# Nanobody design against a Chloroflexota peroxidase

The target is a peroxidase from Chloroflexota, possibly a single domain of it: MTKRQRALATVAEKLSSTPTRMVEGDWQPLRDLGFDDQACLEVAHIVGLFNYLTRLADGLGLQLDPETLEAAETGIALKRAES

The starting nanobody, numbered sequentially along its chain, is: QVQLVESGGGLVQAGGSLRLSCAASGNIYIMHRVGWYRQTPGSQRELVATIYSIGSSSAGNTNYVDSVKGRFTISGDNAKNTVYLQMSSLKPEDTAVYYCNLLDLDLESLGIYNYWGQGTQVTVSS

All structures and binding outcomes here come from computational prediction, not from measurement.

Design 1. The substitutions are E108->Y + N114->D, both in the binder's CDR3. E108 forms a salt bridge with target R4 and a hydrogen bond with Q5, while N114 hydrogen-bonds to the backbone of target L64 and touches L69. Predicted binding is weaker, so the starting nanobody remains the template on which substitutions are made. Y108 keeps the Q5 bond and reaches target L8, but the salt bridge and the L64 bond disappear. Either loss could be responsible.

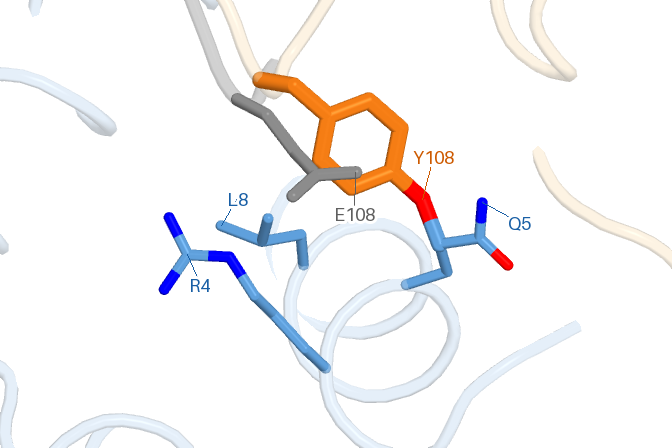
E108->Y near target R4, Q5 and L8, with the old side chain gray, the new one orange and target residues blue. In every panel, a dashed line is a polar contact in that particular model; the description keeps to bonds found in a majority of the models.

Design 2. E108->F + L110->F replaces the partner of target R4 and Q5, along with a CDR3 leucine resting on target E42, V43 and I46. The pair weakens predicted binding. F110 meets the same residues as leucine, and F108 lies against target R4, Q5 and L8 without polar bonds. As in design 1, a ring may be a poor exchange for the salt bridge.

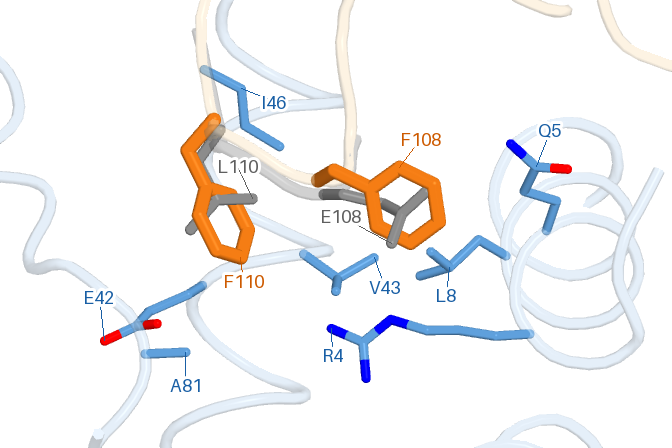
E108->F and L110->F with target R4, Q5, L8, E42, V43 and I46.

Design 3. Y52->F + L105->E + L107->Y spans CDR2 and CDR3. Binder Y52 touches target F50 and hydrogen-bonds to N51, L105 sits against target I46 and F50, and L107 against target L8 and A12. Predicted binding is much weaker, and the binder cannot be placed reliably. Burying a charge at 105 is a plausible cause, though the lost hydroxyl and the larger residue at 107 may contribute.

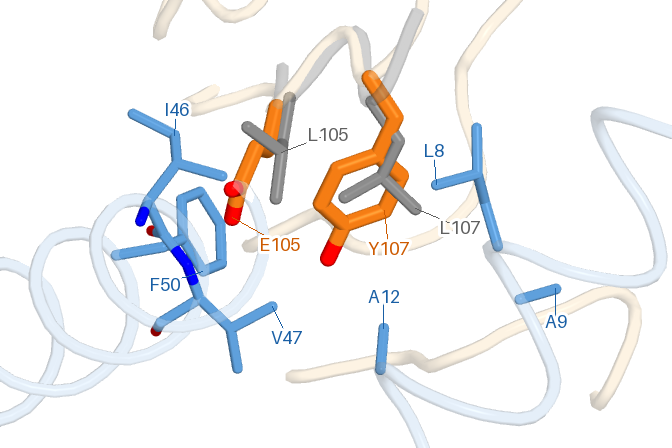
L105->E and L107->Y with target L8, A12, I46 and F50.

Design 4. L105->R + L107->Y changes the same CDR3 leucines, which cover target I46, F50, L8 and A12. The result is far weaker predicted binding, with no trustworthy model of the complex. A positive charge seems no more suited to this nonpolar surface than a negative one, but both designs also carry Y107.

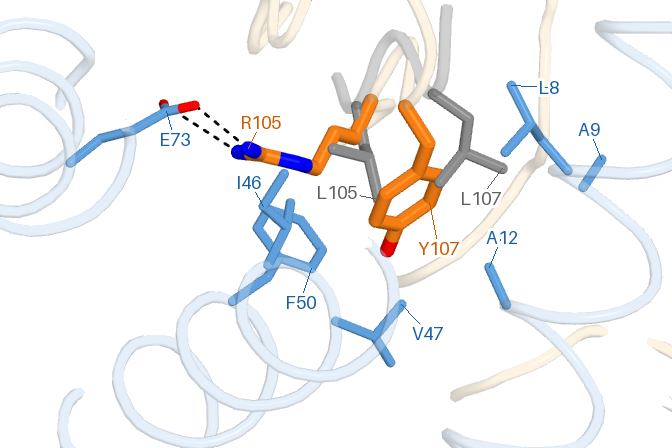
L105->R and L107->Y with target L8, A12, I46 and F50.

Design 5. In L105->W + I112->N + N114->L, all the sites belong to CDR3. L105 and I112 share target I46 and F50, I112 also reaches target L49 and L53, and N114 bonds to the target L64 backbone. Predicted binding becomes much weaker, and the binder's position is uncertain. Tryptophan may crowd the hydrophobic patch, while asparagine would bring a polar amide into it.

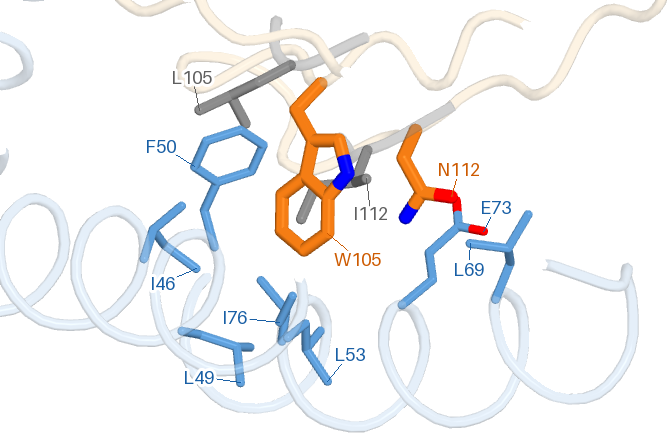
L105->W and I112->N with target I46, L49, F50 and L53.

Design 6. L105->I + L107->M + I112->G alters the binder residues covering target L8, A12, I46, L49, F50 and L53. Predicted binding is far weaker, without a dependable binding geometry. Glycine removes an entire hydrophobic side chain and may loosen the loop, making it the likeliest culprit, although the milder substitutions cannot be cleared.

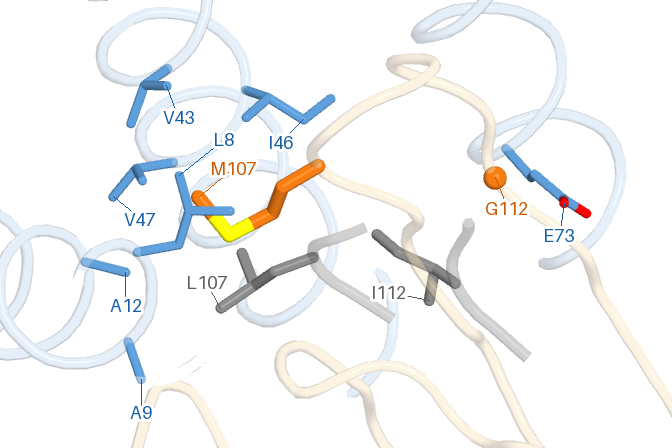
L107->M and I112->G with target L8, A12, V43 and I46.

Design 7. I54->P + L105->P + L107->Y replaces a CDR2 contact with target E13 and the leucines facing target I46, F50, L8 and A12. This combination gives much weaker predicted binding and no reliable arrangement of the two proteins. Proline restricts the backbone and lacks an amide hydrogen, so either loop could be distorted.

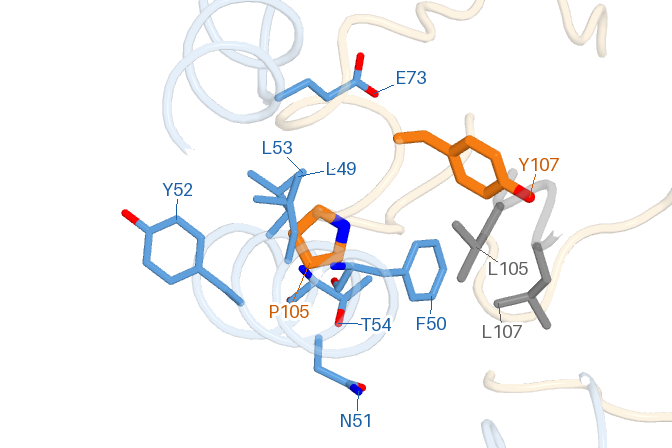
L105->P and L107->Y, laid onto the template's pose, with target L49, F50, N51 and L53.

Design 8. The substitutions are I54->L + L110->M. I54 touches target E13, and L110 rests on target E42, V43 and I46. Predicted binding is stronger, and this design becomes the template. L54 only grazes target A9 and E13, while M110 keeps the leucine's partners. Elsewhere, binder M31, Q44 and Y52 gain contacts with target A12, L62 and D58, respectively, and some others fade. A small resettling of the interface may be the cause, since the substituted residues' own contacts explain little.

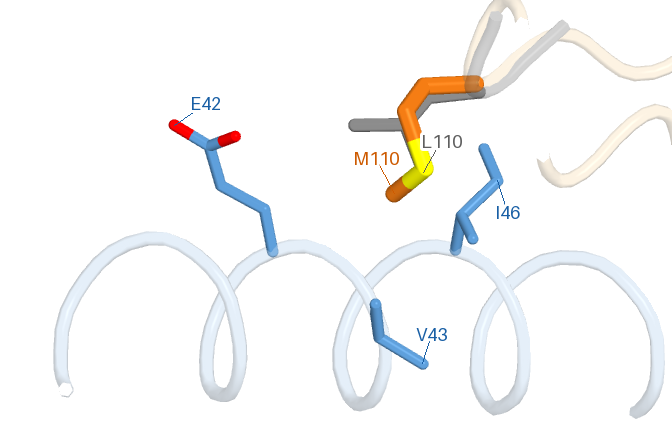
L110->M with target E42, V43 and I46.

Design 9. H32->L + Y52->W + G55->D involves CDR1 and CDR2. Binder Y52 now lies against target T54 and hydrogen-bonds to D58, H32 brushes target F50, and G55 is loosely next to target E13, S16, S17 and N51. Predicted binding turns out much weaker. W52 makes only faint contact, and neither L32 nor D55 holds a lasting one. Losing the bond to D58 and placing an acid near target E13 could both hurt.

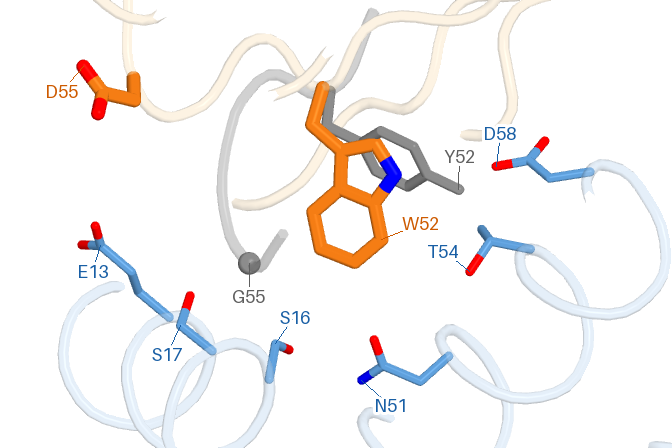
Y52->W and G55->D with target E13, S16, S17, N51, T54 and D58.

Design 10. S56->A + L105->F changes a CDR2 serine with a backbone hydrogen bond to target S17 and the leucine now against target I46, V47 and F50. Predicted binding is far weaker. The binder moves: F105 reaches target L53 in place of V47, A56 makes only glancing contacts, and binder L47 loses a backbone bond to target G61. Every replacement of L105 so far has accompanied a large loss, suggesting that leucine's shape matters as well as its hydrophobicity.

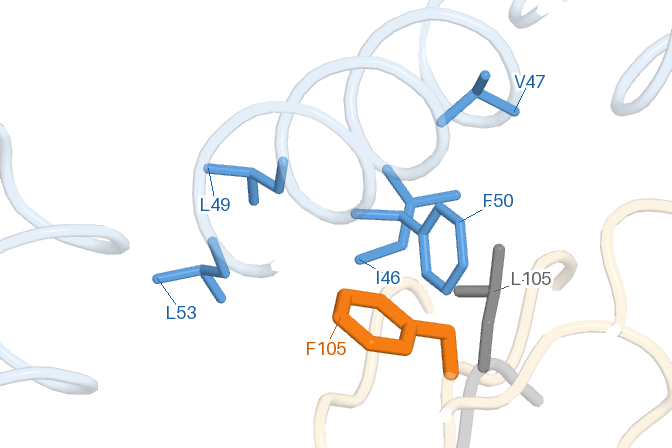
L105->F with target I46, V47, L49, F50 and L53.

Design 11. S57->I + L105->K replaces a CDR2 serine hydrogen-bonded to target R55 and the leucine on target I46, V47 and F50. Much weaker predicted binding follows, and the placement of the binder is unresolved. Isoleucine has no hydroxyl to offer, and lysine probably suits the nonpolar patch poorly.

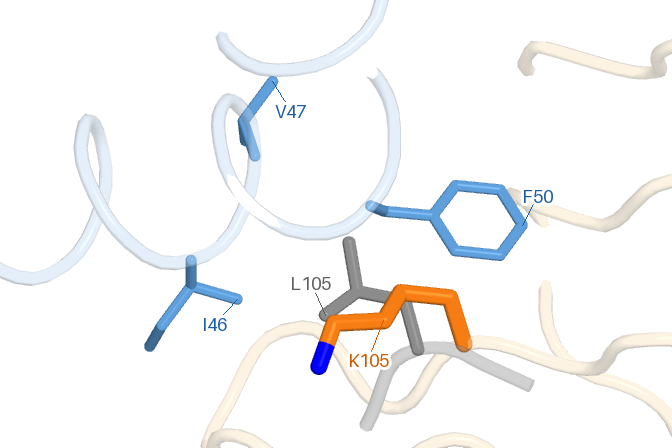
L105->K with target I46, V47 and F50.

Design 12. In L107->V + N114->Y, the original CDR3 residues touch target L8 and L69, respectively. Predicted binding is much weaker. V107 still meets L8, but Y114 leaves L69 for target D65, P66 and R80, and the binder's backbone bonds to target G61 and S17 disappear. The ring may be too large for the site beside L69, though the shorter valine could share the blame.

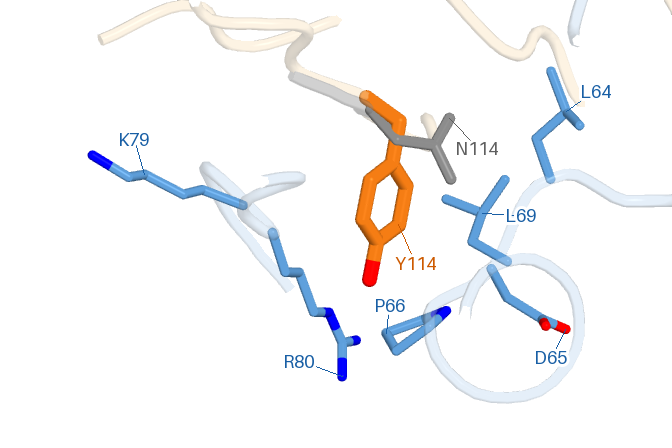
N114->Y with target L64, D65, P66, L69 and R80.

Design 13. G55->Q + L103->Q changes two lightly engaged residues, G55 near target E13, S16, S17 and N51, and CDR3's L103 near target F50, T54, A57 and L64. Predicted binding comes out weaker. Q55 reaches target M1 and Q103 stays loosely engaged, but the binder repositions and loses contacts with target D58, G61 and L62. The CDR2 turn may need glycine, or the mostly nonpolar site at 103 may disfavor an amide.

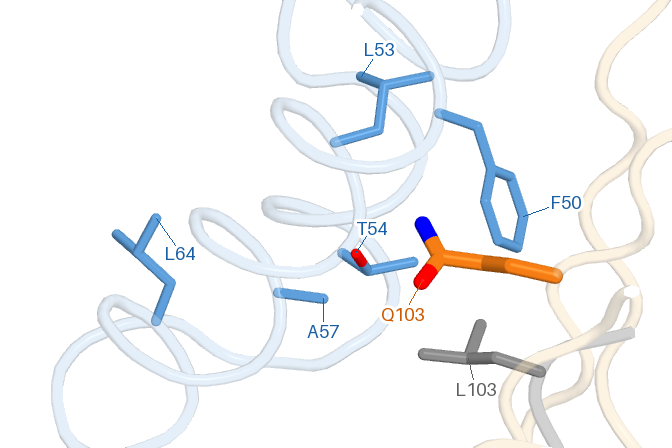
L103->Q with target F50, L53, T54, A57 and L64.

Design 14. R33->K + G55->W replaces that glycine and a CDR1 arginine that touches target T54 and forms a salt bridge with D58. Predicted binding is far weaker. K33 preserves both interactions, and W55 meets target M1 and A9, but the binder is displaced and its framework loses contacts with target G61 and L62. With designs 9 and 13, this suggests that a side chain at 55 disturbs the fit, though none tests it alone.

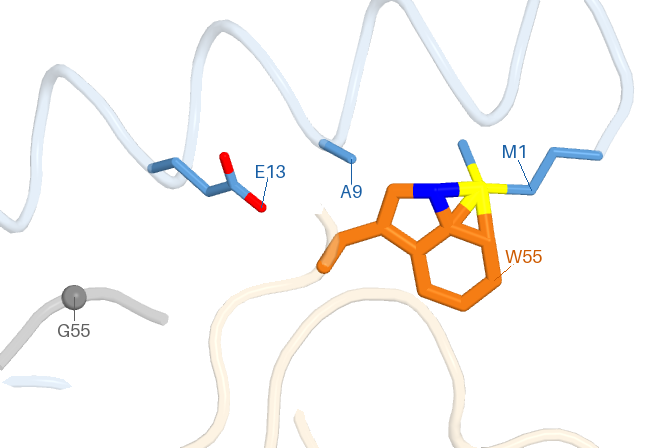
G55->W with target M1, A9 and E13, the template laid onto the new pose.

Design 15. The substitutions are S57->Q + L103->G + I112->L. S57 bonds to target R55, L103 skims target F50, T54, A57 and L64, and I112 covers target I46, L49, F50 and L53. They make predicted binding much weaker, leaving no credible model of the complex. Glycine may loosen CDR3, and leucine's different branching may fit poorly at 112, but the effects cannot be separated.

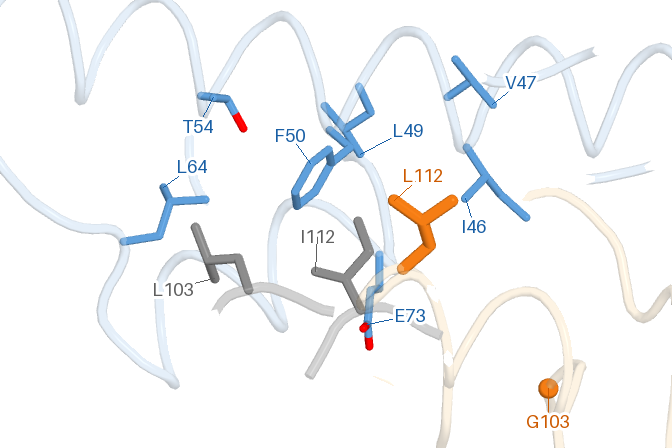
L103->G and I112->L with target I46, L49, F50, T54 and L64.

Design 16. L103->F + M110->L replaces the leucine skimming target F50, T54, A57 and L64, and restores the original residue against target E42, V43 and I46. Predicted binding is stronger, and both substitutions enter the template. F103 sits firmly against target T54 and L69, L110 keeps the same partners, and binder L107 regains target A12. The ring probably fills spare space, although the reversion may also help.

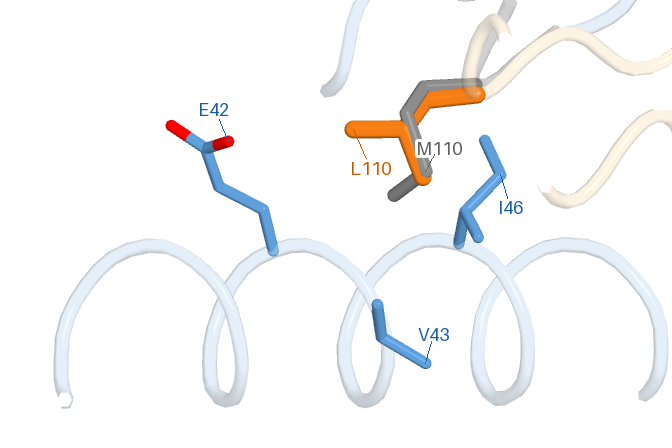
M110->L with target E42, V43 and I46.

Design 17. In S56->F + D104->N + N114->I, binder S56 now only brushes target E13, D104 has no persistent contact, and N114 grazes target L69. The combination strengthens predicted binding and becomes the template. F56 spreads over target M1, R6, A9 and T10, and both it and binder S57 make backbone hydrogen bonds with target E13. I114 settles against L69, while N104 remains unengaged. The added nonpolar contact is a likely reason, though no substitution is isolated.

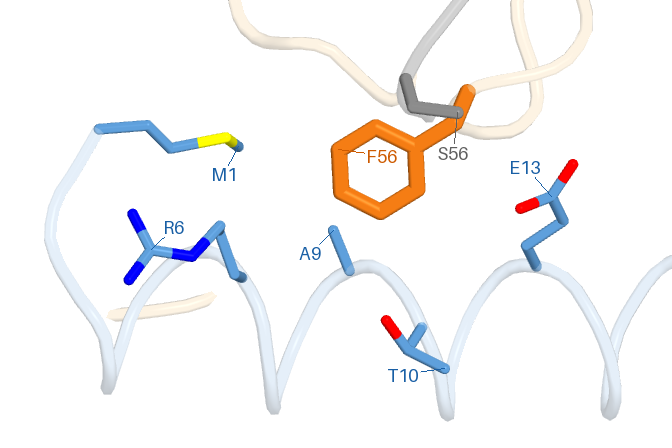
S56->F with target M1, R6, A9, T10 and E13.

Design 18. I30->L + T50->H + F56->I changes a CDR1 contact with target M1, a CDR2 residue just reaching target D58, and the ring over target M1, R6, A9 and T10. Predicted binding is weaker. L30 keeps M1 and H50 gains a hydrogen bond to D58, but I56 no longer reaches R6 or T10. The reduced coverage may outweigh the new bond.

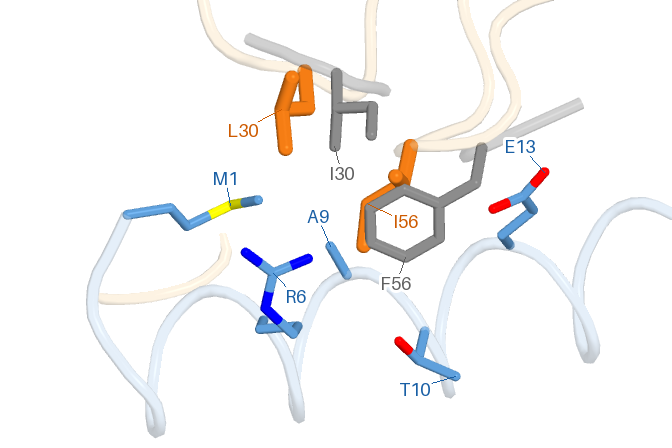
I30->L and F56->I with target M1, R6, A9, T10 and E13.

Design 17 is the best overall, with a confidently modelled interface and much stronger predicted binding than the starting nanobody. It carries I54->L + S56->F + L103->F + D104->N + N114->I, and its sequence is: QVQLVESGGGLVQAGGSLRLSCAASGNIYIMHRVGWYRQTPGSQRELVATIYSLGFSSAGNTNYVDSVKGRFTISGDNAKNTVYLQMSSLKPEDTAVYYCNLFNLDLESLGIYIYWGQGTQVTVSS

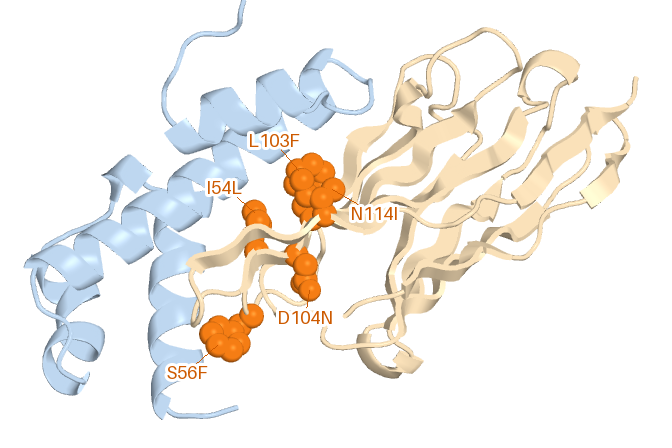
The whole final complex, with the target pale blue, the binder pale orange and side chains that differ from the start as orange spheres.

The predictions favor a hydrophobic CDR3 fitted to the target's helices: binder L105 and I112 around target I46 and F50, L107 against L8 and A12, and L110 against E42, V43 and I46. They also favor aromatic rings where contact was light, with binder F103 on target L53, T54 and A57, and F56 on target M1, R6, A9 and T10. Isoleucine at 114 appears to suit target L69.

The favored polar partners are binder E108 for target R4 and Q5, R33 and Y52 for target D58, and S57 for target E13. Framework residues Y37, Q44, L47 and W116 support the interface along the target loop from G61 to Q63.

Because substitutions always came in groups, the cautions are inferences. The predictions favor leaving L105, L107 and I112 intact, and especially keeping charges and proline out of that patch. They also argue against a side chain at 55, a ring at 108 or 114, and a small or polar residue at 103.